# Changing a minibinder against a SUKH-4 family immunity protein

The target, a SUKH-4 family immunity protein from an unclassified Streptomyces: MPHAVDRSVMEAAFGPDVLVTLDEDTVSGVPHAATRAFLVDVGLPDETDKWFELDEGFSEGDVRLGEIYPEVGAHYGNLPEGGLDWISLGAIPYDDIAVDHTTGTVWCLPDGSSEIYPLNKDIHSFAAFLCALERERPNYDLAVAGGIADPEAAAARLAEEFTRLDPTSVDRPEGTWQRVLGYVREAIPE

The starting binder, 66 residues long: MRRRKLTPEEEEEVEEIREEMRDEIDRLEDFLENNENPSKYDRYKYRKAKYRFSWFLRYPAHYLRR

Predicted starting complex, target first:
């Protein structure tokens, strides 16, 4: 397996109590082994007020995109054959996020477009971006006590790290990660 | 951006969007409260609408640029 985020890295960023994993039975129909292993052994954060919001039914195994969103293929004209069986993960401001269960590619289903696009090469890269955002949080989120915030510098470091970890993930000027970096540059806590 | 003043036109646009998002949430709440057996999709739409509204209230200027 390539280097990636493991359970301990995710626990450092989010805490063990919020990471949700899936039962092996739930993912038995997922051919992509690295994705299965991540979903069973590592998990994703179920936490409010963070960048990623996990789908409500995820912990109960209700994860198939076509069951959650029956009209997804009518809405997104370029949804590949088999996209109804993709694993829905959740949302990052305004966009739905799913992983192709056969290739491991993480896709963005954008709120403002009828065309999906690849967001991250795999779920490990997607999770690594989430960890990086939390690691940098004291440097851009004024609500985090005690820090001297420099949001522009934090966004620059994040952009460099995103590019290093998953080069094409930030190529779209209006893509999910560029929008997140825009929020970081201008983040003011409520 | 989020620290800059919105123009009067931007403020008016933000107000209109706020009302639209609130109305959508109200419709979905009413539907869910009066439906004995809402689908997974009905619940998904409601949760998504609430999530979008929360982010919009926090960062309206970013929404205008999306």
């Amino acid at each position: 397996m390539p280097h990636a985020v493991d359970r301990s890295v995710m626990e450092a960023a989010f805490g063990p109590d919020v990471l949700v994993t899936l039962d092996e039975d739930t993912v038995s129909g997922v051919p992509h082994a690295a994705t299965r292993a991540f979903l069973v052994d590592v998990g994703l954060p179920d936490e409010t007020d963070k960048w990623f919001e996990l789908d409500e039914g995820f912990s109960e195994g209700d994860v198939r995109l076509g069951e959650i969103y029956p009209e997804v293929g009518a809405h997104y004209g370029n949804l590949p054959e088999g996209g109804l069986d993709w694993i829905s993960l959740g949302a990052i401001p305004y966009d739905d996020i799913a992983v192709d269960h056969t290739t491991g590619t993480v896709w963005c289903l954008p709120d403002g477009s009828s065309e999906i696009y690849p967001l991250n090469k795999d779920i490990h890269s997607f999770a690594a971006f989430l960890c990086a955002l939390e690691r940098e949080r004291p440097n851009y989120d004024l609500a985090v006590a005690g820090g001297i915030a420099d949001p522009e510098a934090a966004a620059a470091r994040l952009a460099e790290e995103f590019t290093r970890l998953d080069p094409t993930s930030v190529d779209r000027p209006e893509g999910t990660w560029q929008r997140v970096l825009g929020y970081v540059r201008e983040a003011i806590p409520e | 951006m989020r620290r800059r003043k919105l123009t009067p036109e931007e403020e008016e646009e933000v107000e209109e969007i706020r009302e639209e998002m609130r109305d959508e949430i109200d419709r979905l709440e009413d539907f869910l409260e009066n439906n004995e057996n809402p689908s997974k999709y009905d619940r998904y739409k409601y949760r998504k609408a609430k999530y979008r509204f929360s982010w919009f209230l926090r960062y309206p200027a970013h929404y205008l640029r999306r």

The site mixes acidic target residues (E53, D62, D96, D111, E186) with aromatic and nonpolar ones (W51, I68, Y69, P93, Y94, Y183). The binder meets it mainly through its second helix, helped by its third. All structures and binding effects described here are computed, and none is measured.

Each variant is compared with the template, the best design so far. Its changes carry forward only if it becomes the new template.

## F to M at position 56

Q: What happens when methionine replaces this ring in the binder's second helix?

A: The change is computed to be unfavorable. Binder F56 hydrogen-bonds to target Y94 through its backbone, which methionine could also do. The variant has no reliable placement on the target, so contacts leave the result unexplained.

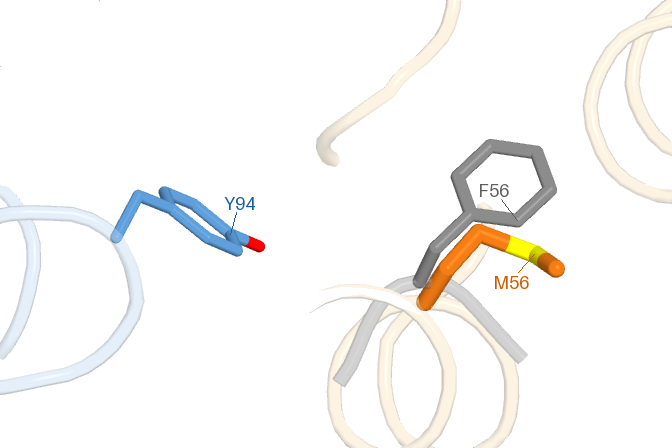
F to M at position 56 near target Y94, with the old side chain gray, the new one orange and the target blue. Each close-up shows one of several predicted models, with close polar atoms joined by dashes; the text counts only contacts that most of the models share.

## K to F at position 40, Y to L at position 51

Q: How do two more hydrophobic side chains fare?

A: The variant is about level with the template. Binder F40 touches target E60 and D62 but gives up lysine's salt bridges. Binder L51 loses the hydrogen bond to target W51, while binder K48 gains one to the target Y94 backbone. Gains and losses may cancel.

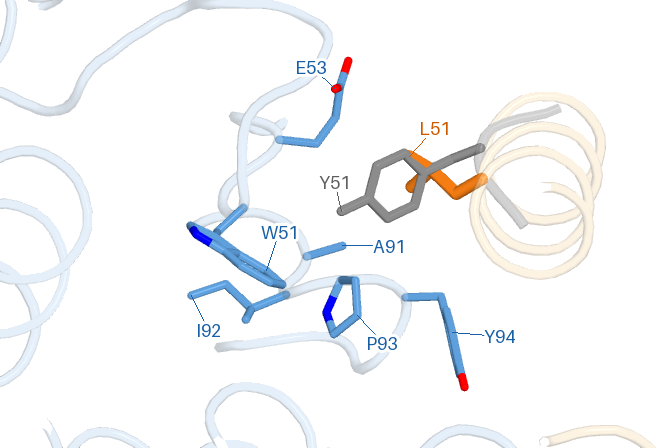
Y to L at position 51, with target W51, E53, P93 and Y94.

## R to Q at position 2, K to E at position 48, Y to L at position 51

Q: What if leucine 51 comes with less positive charge?

A: This variant is inferior by the score, and its binding geometry is uncertain. Binder K48 pairs with target D96, so glutamate there plausibly brings repulsion, though that change is not tested alone.

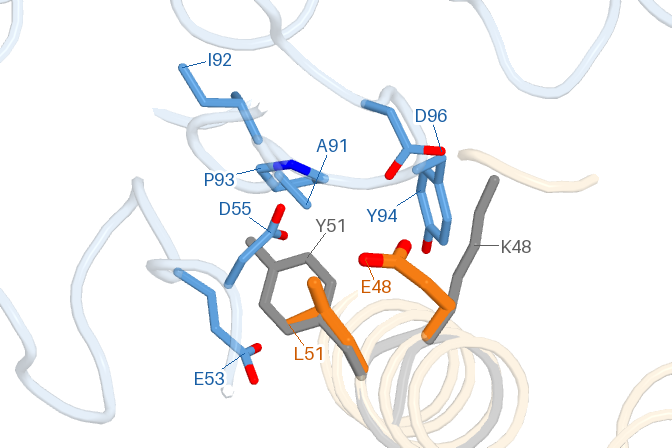
Y to L at position 51 and K to E at position 48, overlaid on the template's pose near target E53, Y94 and D96.

## R to I at position 3

Q: Does a nonpolar residue near the binder's N terminus matter?

A: The change is computed to be roughly neutral. Binder R3 has no persistent partner in the template, and isoleucine only grazes target E186.

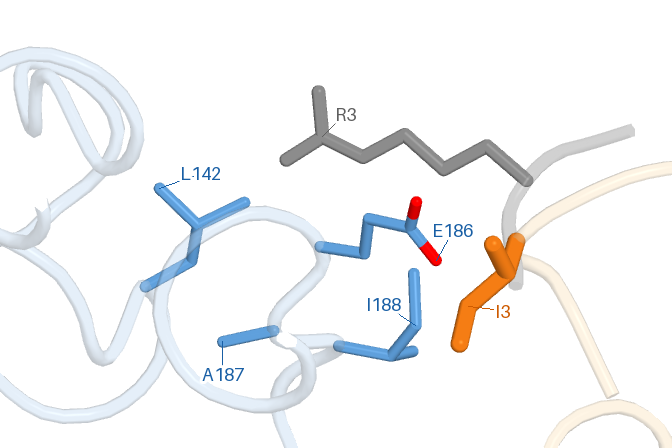
R to I at position 3, with target L142, E186, A187 and I188.

## Y to R at position 59

Q: How does arginine fare in place of this loop tyrosine?

A: It is computed to be unfavorable. Binder Y59 rests against target Y183, and the variant finds no dependable pose. Either losing the ring or adding a long charged side chain could be responsible.

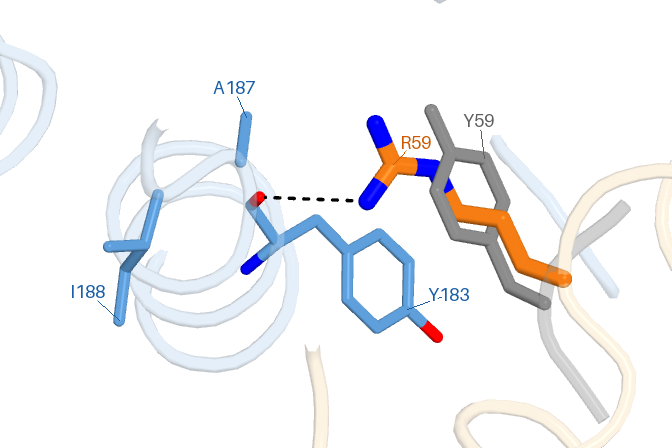
Y to R at position 59, with target Y183, A187 and I188.

## R to Y at position 58

Q: What does a ring do at the end of the second helix?

A: By the score, the variant is inferior. It cannot be placed reliably, and since binder R58 has no lasting target contact, the interface offers no explanation.

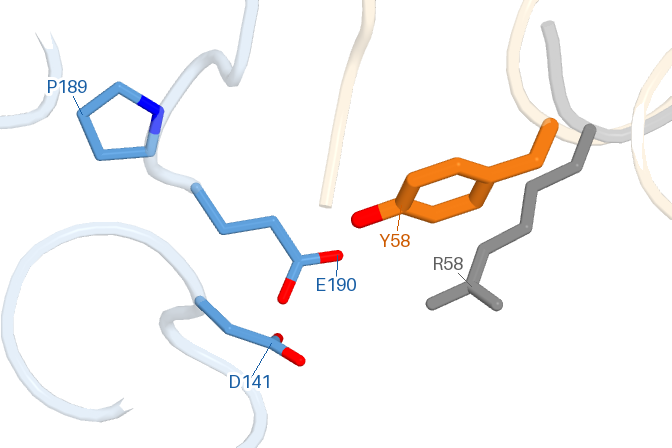
R to Y at position 58, with target D141, P189 and E190.

## W to E at position 55

Q: What follows when an acid replaces tryptophan?

A: The change is computed to be unfavorable, and no clear pose emerges. Binder W55 lies among target W51, P93, Y94 and Y183. Glutamate probably suits these rings poorly, offering little nonpolar surface and a charge that is costly to bury.

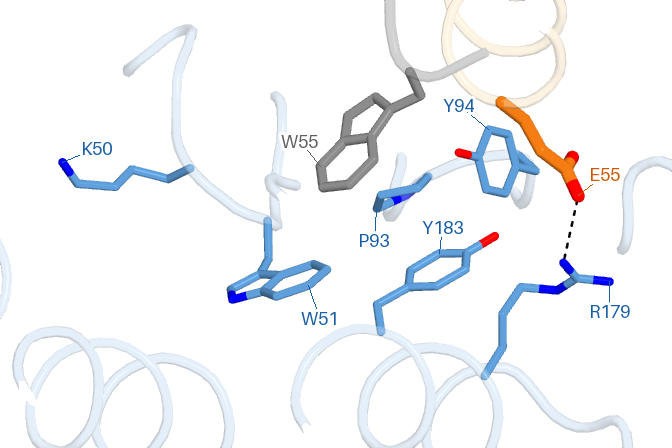
W to E at position 55, with target W51, P93, Y94 and Y183.

## K to E at position 5

Q: What does reversing a charge in the binder's opening loop do?

A: It is computed to be favorable, and this variant becomes the template. Neither side chain holds a target contact. Binder Y51 newly touches target I92, but the contacts do not show why the change helps.

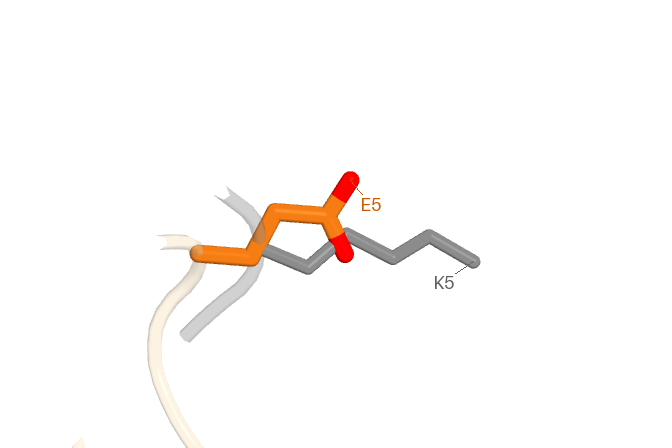
K to E at position 5, with no target residue close enough to draw.

## Y to W at position 44, K to R at position 48

Q: How do a larger ring and a different cation fare in the second helix?

A: The variant is far superior by the score and becomes the template. Binder W44 keeps tyrosine's contacts with target I68, Y69 and D96, though not its hydrogen bond. Binder R48 retains the salt bridge to target D96, adds one to D55, hydrogen-bonds to the G90 backbone and lies against A91.

Arginine's broad guanidinium group can serve several acceptors at once, and tryptophan offers more surface. Either or both may drive the gain, which comes despite binder W55 losing touch with target Y183.

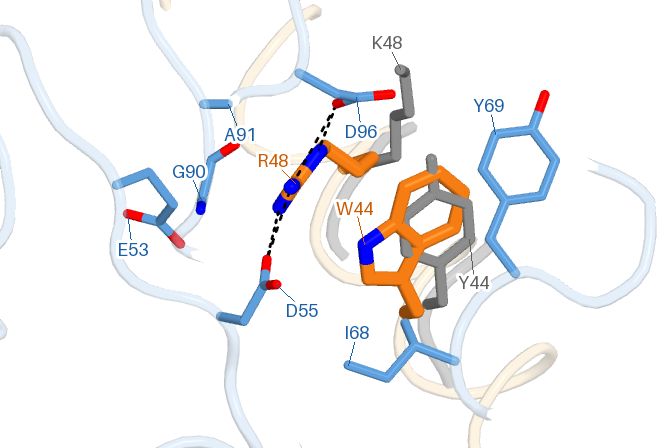
Y to W at position 44 and K to R at position 48, with target D55, I68, Y69, G90 and D96.

## K to R at position 40

Q: What does the same lysine-to-arginine swap do earlier in the helix?

A: The score is essentially unchanged, so the template stays. Salt bridges to target D62 and E67 give way to one with E60, which binder R43 also engages. This looks like an even trade among acids.

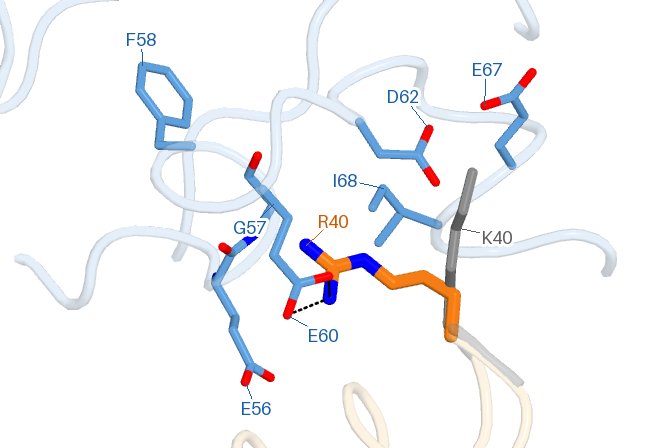
K to R at position 40, with target E60, D62, E67 and I68.

## Y to V at position 63

Q: What happens with a smaller side chain in the third helix?

A: The change is computed to be unfavorable. Valine still touches target Y94, but binder Y51 loses its hydrogen bond to target A91, and binder R65 its salt bridge to target E186. The larger ring may help seat the binder.

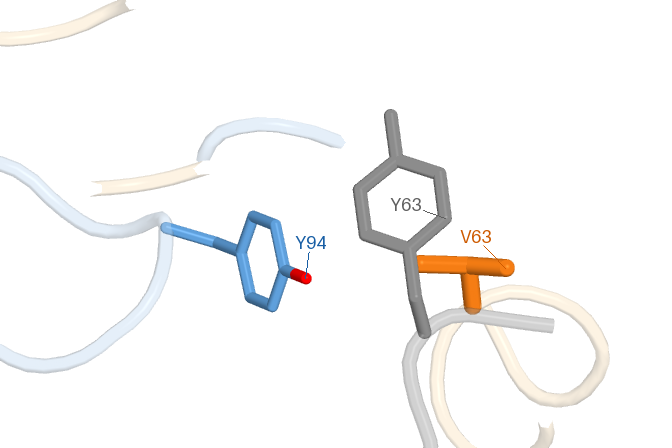
Y to V at position 63, with target Y94.

## M to Y at position 1, R to Q at position 48

Q: How does a terminal ring combine with a neutral amide at 48?

A: The variant is far inferior by the score. Binder Y1 gains contact with target L142, while binder Q48 replaces arginine's whole network with a hydrogen bond to target D96. The lost salt bridges are the likelier cause, although the changes are not separated.

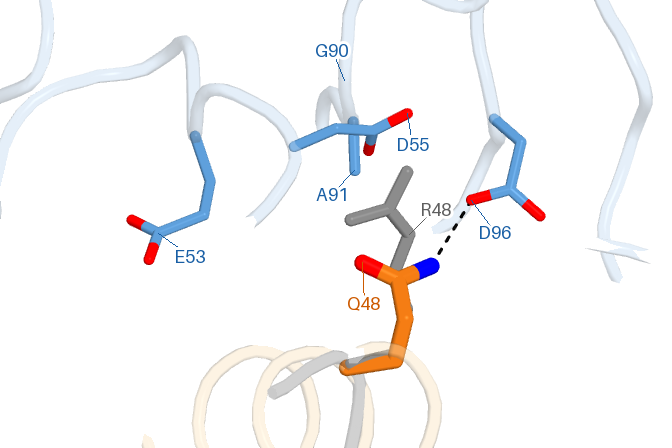
R to Q at position 48, with target D55, G90, A91 and D96.

## R to P at position 2, K to R at position 40, Y to H at position 51

Q: What comes of proline, arginine and histidine together?

A: The combination is computed to be unfavorable. Binder P2 loses only glancing contacts, and binder R40 still pairs with target D62. Binder H51 hydrogen-bonds to target E53 but lacks tyrosine's bonds to the W51 and A91 backbones and its contact with I92 and P93. Its shorter reach may contribute.

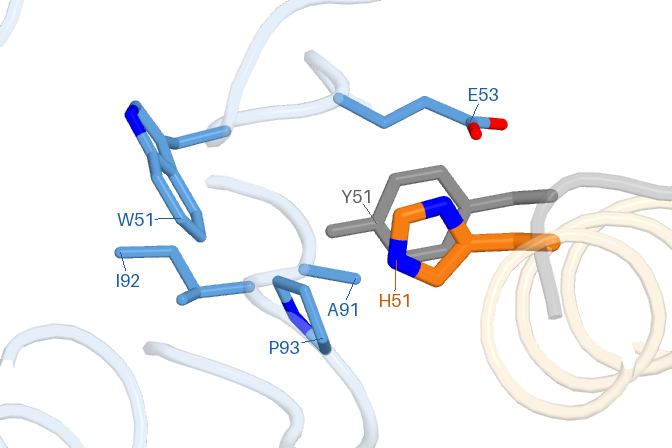
Y to H at position 51, with target W51, E53, A91, I92 and P93.

## Y to M at position 41, R to M at position 47, R to Q at position 58

Q: How do flexible, uncharged replacements along the second helix fare?

A: They are computed to be strongly unfavorable, with no trustworthy pose. In the template, binder Y41 leans on target Y69 and P70, and binder R47 pairs with target E53. Removing both supports may explain the drop, but the change at 58 could share the blame.

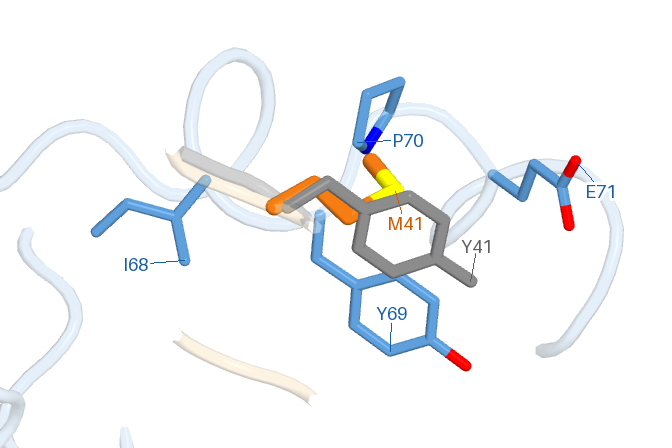
Y to M at position 41, overlaid on the template's pose near target I68, Y69, P70 and E71.

## W to L at position 44

Q: What if this position is aliphatic instead of aromatic?

A: By the score, the variant is far inferior. Leucine only brushes target D55 and I68, whereas tryptophan covers I68, Y69 and D96. This patch appears to need a broad ring, beyond mere hydrophobicity.

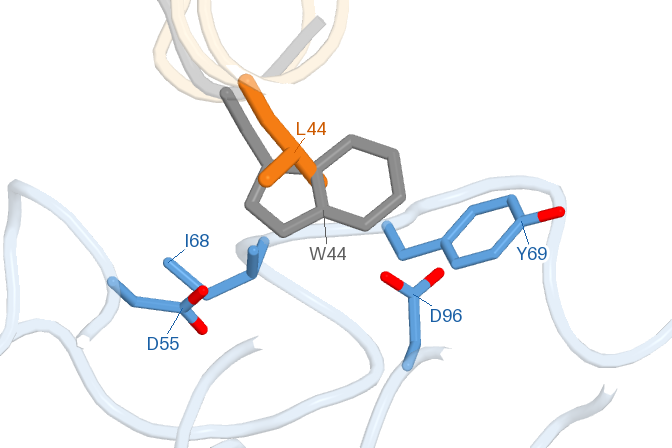
W to L at position 44, with target D55, I68, Y69 and D96.

## R to M at position 48, W to K at position 55

Q: What happens when positive charge moves from 48 to 55?

A: The pair is computed to be strongly unfavorable, and the binder's placement is unresolved. Methionine cannot form salt bridges with target D55 and D96, and lysine has no ring to lay against target W51, P93 and Y94. Both mismatches plausibly matter.

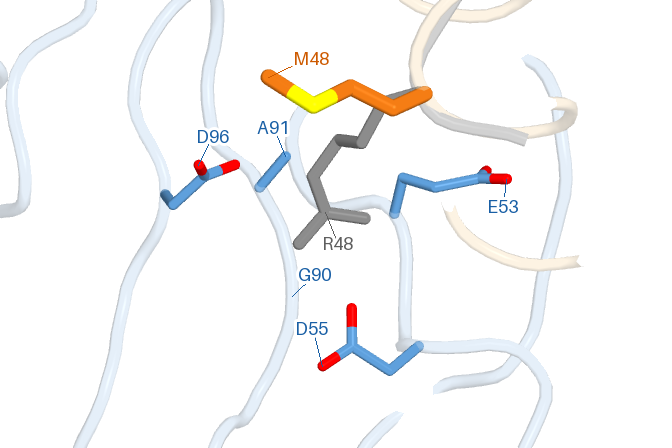
R to M at position 48, overlaid on the template's pose near target D55, G90 and D96.

## Y to S at position 51, R to I at position 65, R to N at position 66

Q: How does a small residue at 51 fare with two fewer C-terminal arginines?

A: The variant is inferior by the score. Binder S51 reaches only target E53, binder I65 loses the salt bridge to target E186, and binder N66 lets go of target Y94 and D111. Any of these losses could contribute.

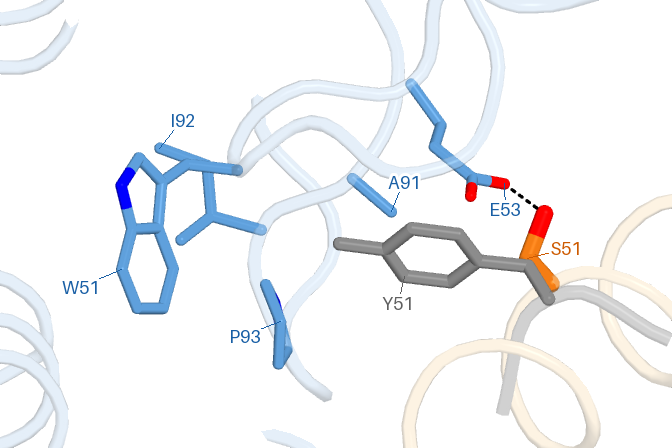
Y to S at position 51, with target W51, E53, A91, I92 and P93.

## K to R at position 40, S to F at position 54, Y to G at position 59

Q: What if arginine 40 comes with one ring added and another removed?

A: The variant is superior by the score and becomes the template. Binder R40 bridges to target E60 and D62, binder F54 reaches target D49, and binder G59 gives up contact with target I188 and P189. Elsewhere, binder W55 bonds to the target K50 backbone and binder M1 and R3 meet target A187, while binder R65 loses its salt bridge.

Arginine 40 alone is about neutral, which suggests that the gain involves 54, 59 or the combination.

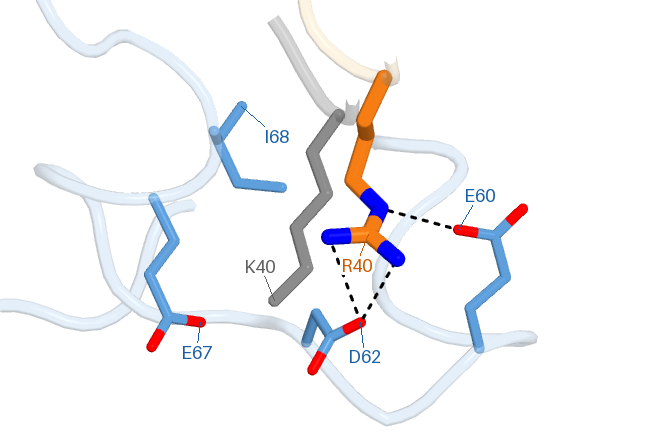
K to R at position 40, with target E60, D62, E67 and I68.

## The final design and what the target wants

The best design overall: MRRRELTPEEEEEVEEIREEMRDEIDRLEDFLENNENPSRYDRWKYRRAKYRFFWFLRGPAHYLRR

It carries K to E at position 5, K to R at 40, Y to W at 44, K to R at 48, S to F at 54 and Y to G at 59. It is far superior to the start by the score, and its interface is predicted with confidence.

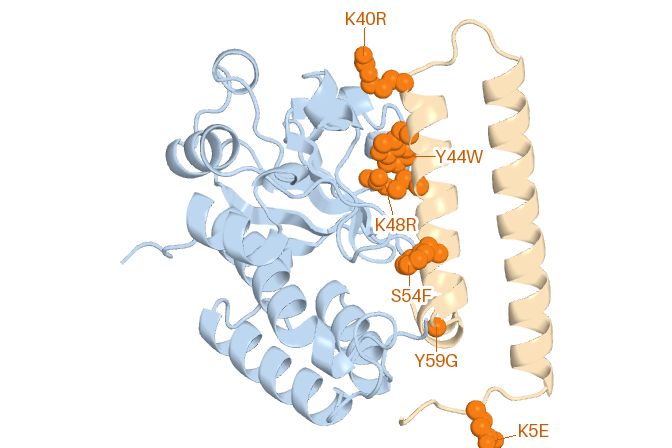
The final complex, with the target pale blue, the binder pale orange and side chains that differ from the start as orange spheres.

The predictions favor a second helix that offers rings to the target's nonpolar patches and cations to its acids. The clearest preferences are binder W44 against target I68 and Y69, and binder R48 between target D55 and D96. They also favor binder W55 among the rings around target P93, and binder Y63 beside target Y94. Support for binder Y41, R47, Y51, R66 and the F54 and G59 pair comes only from combined changes, and leucine at 51 is tolerated in one of these. Binder positions 3 and 40 appear permissive, while E5 helps for no evident reason.

For predicted binding, avoid shrinking 44 or 63 to aliphatic residues, removing the positive charge at 48, putting a charge at 55, or introducing tyrosine at 58 or arginine at 59.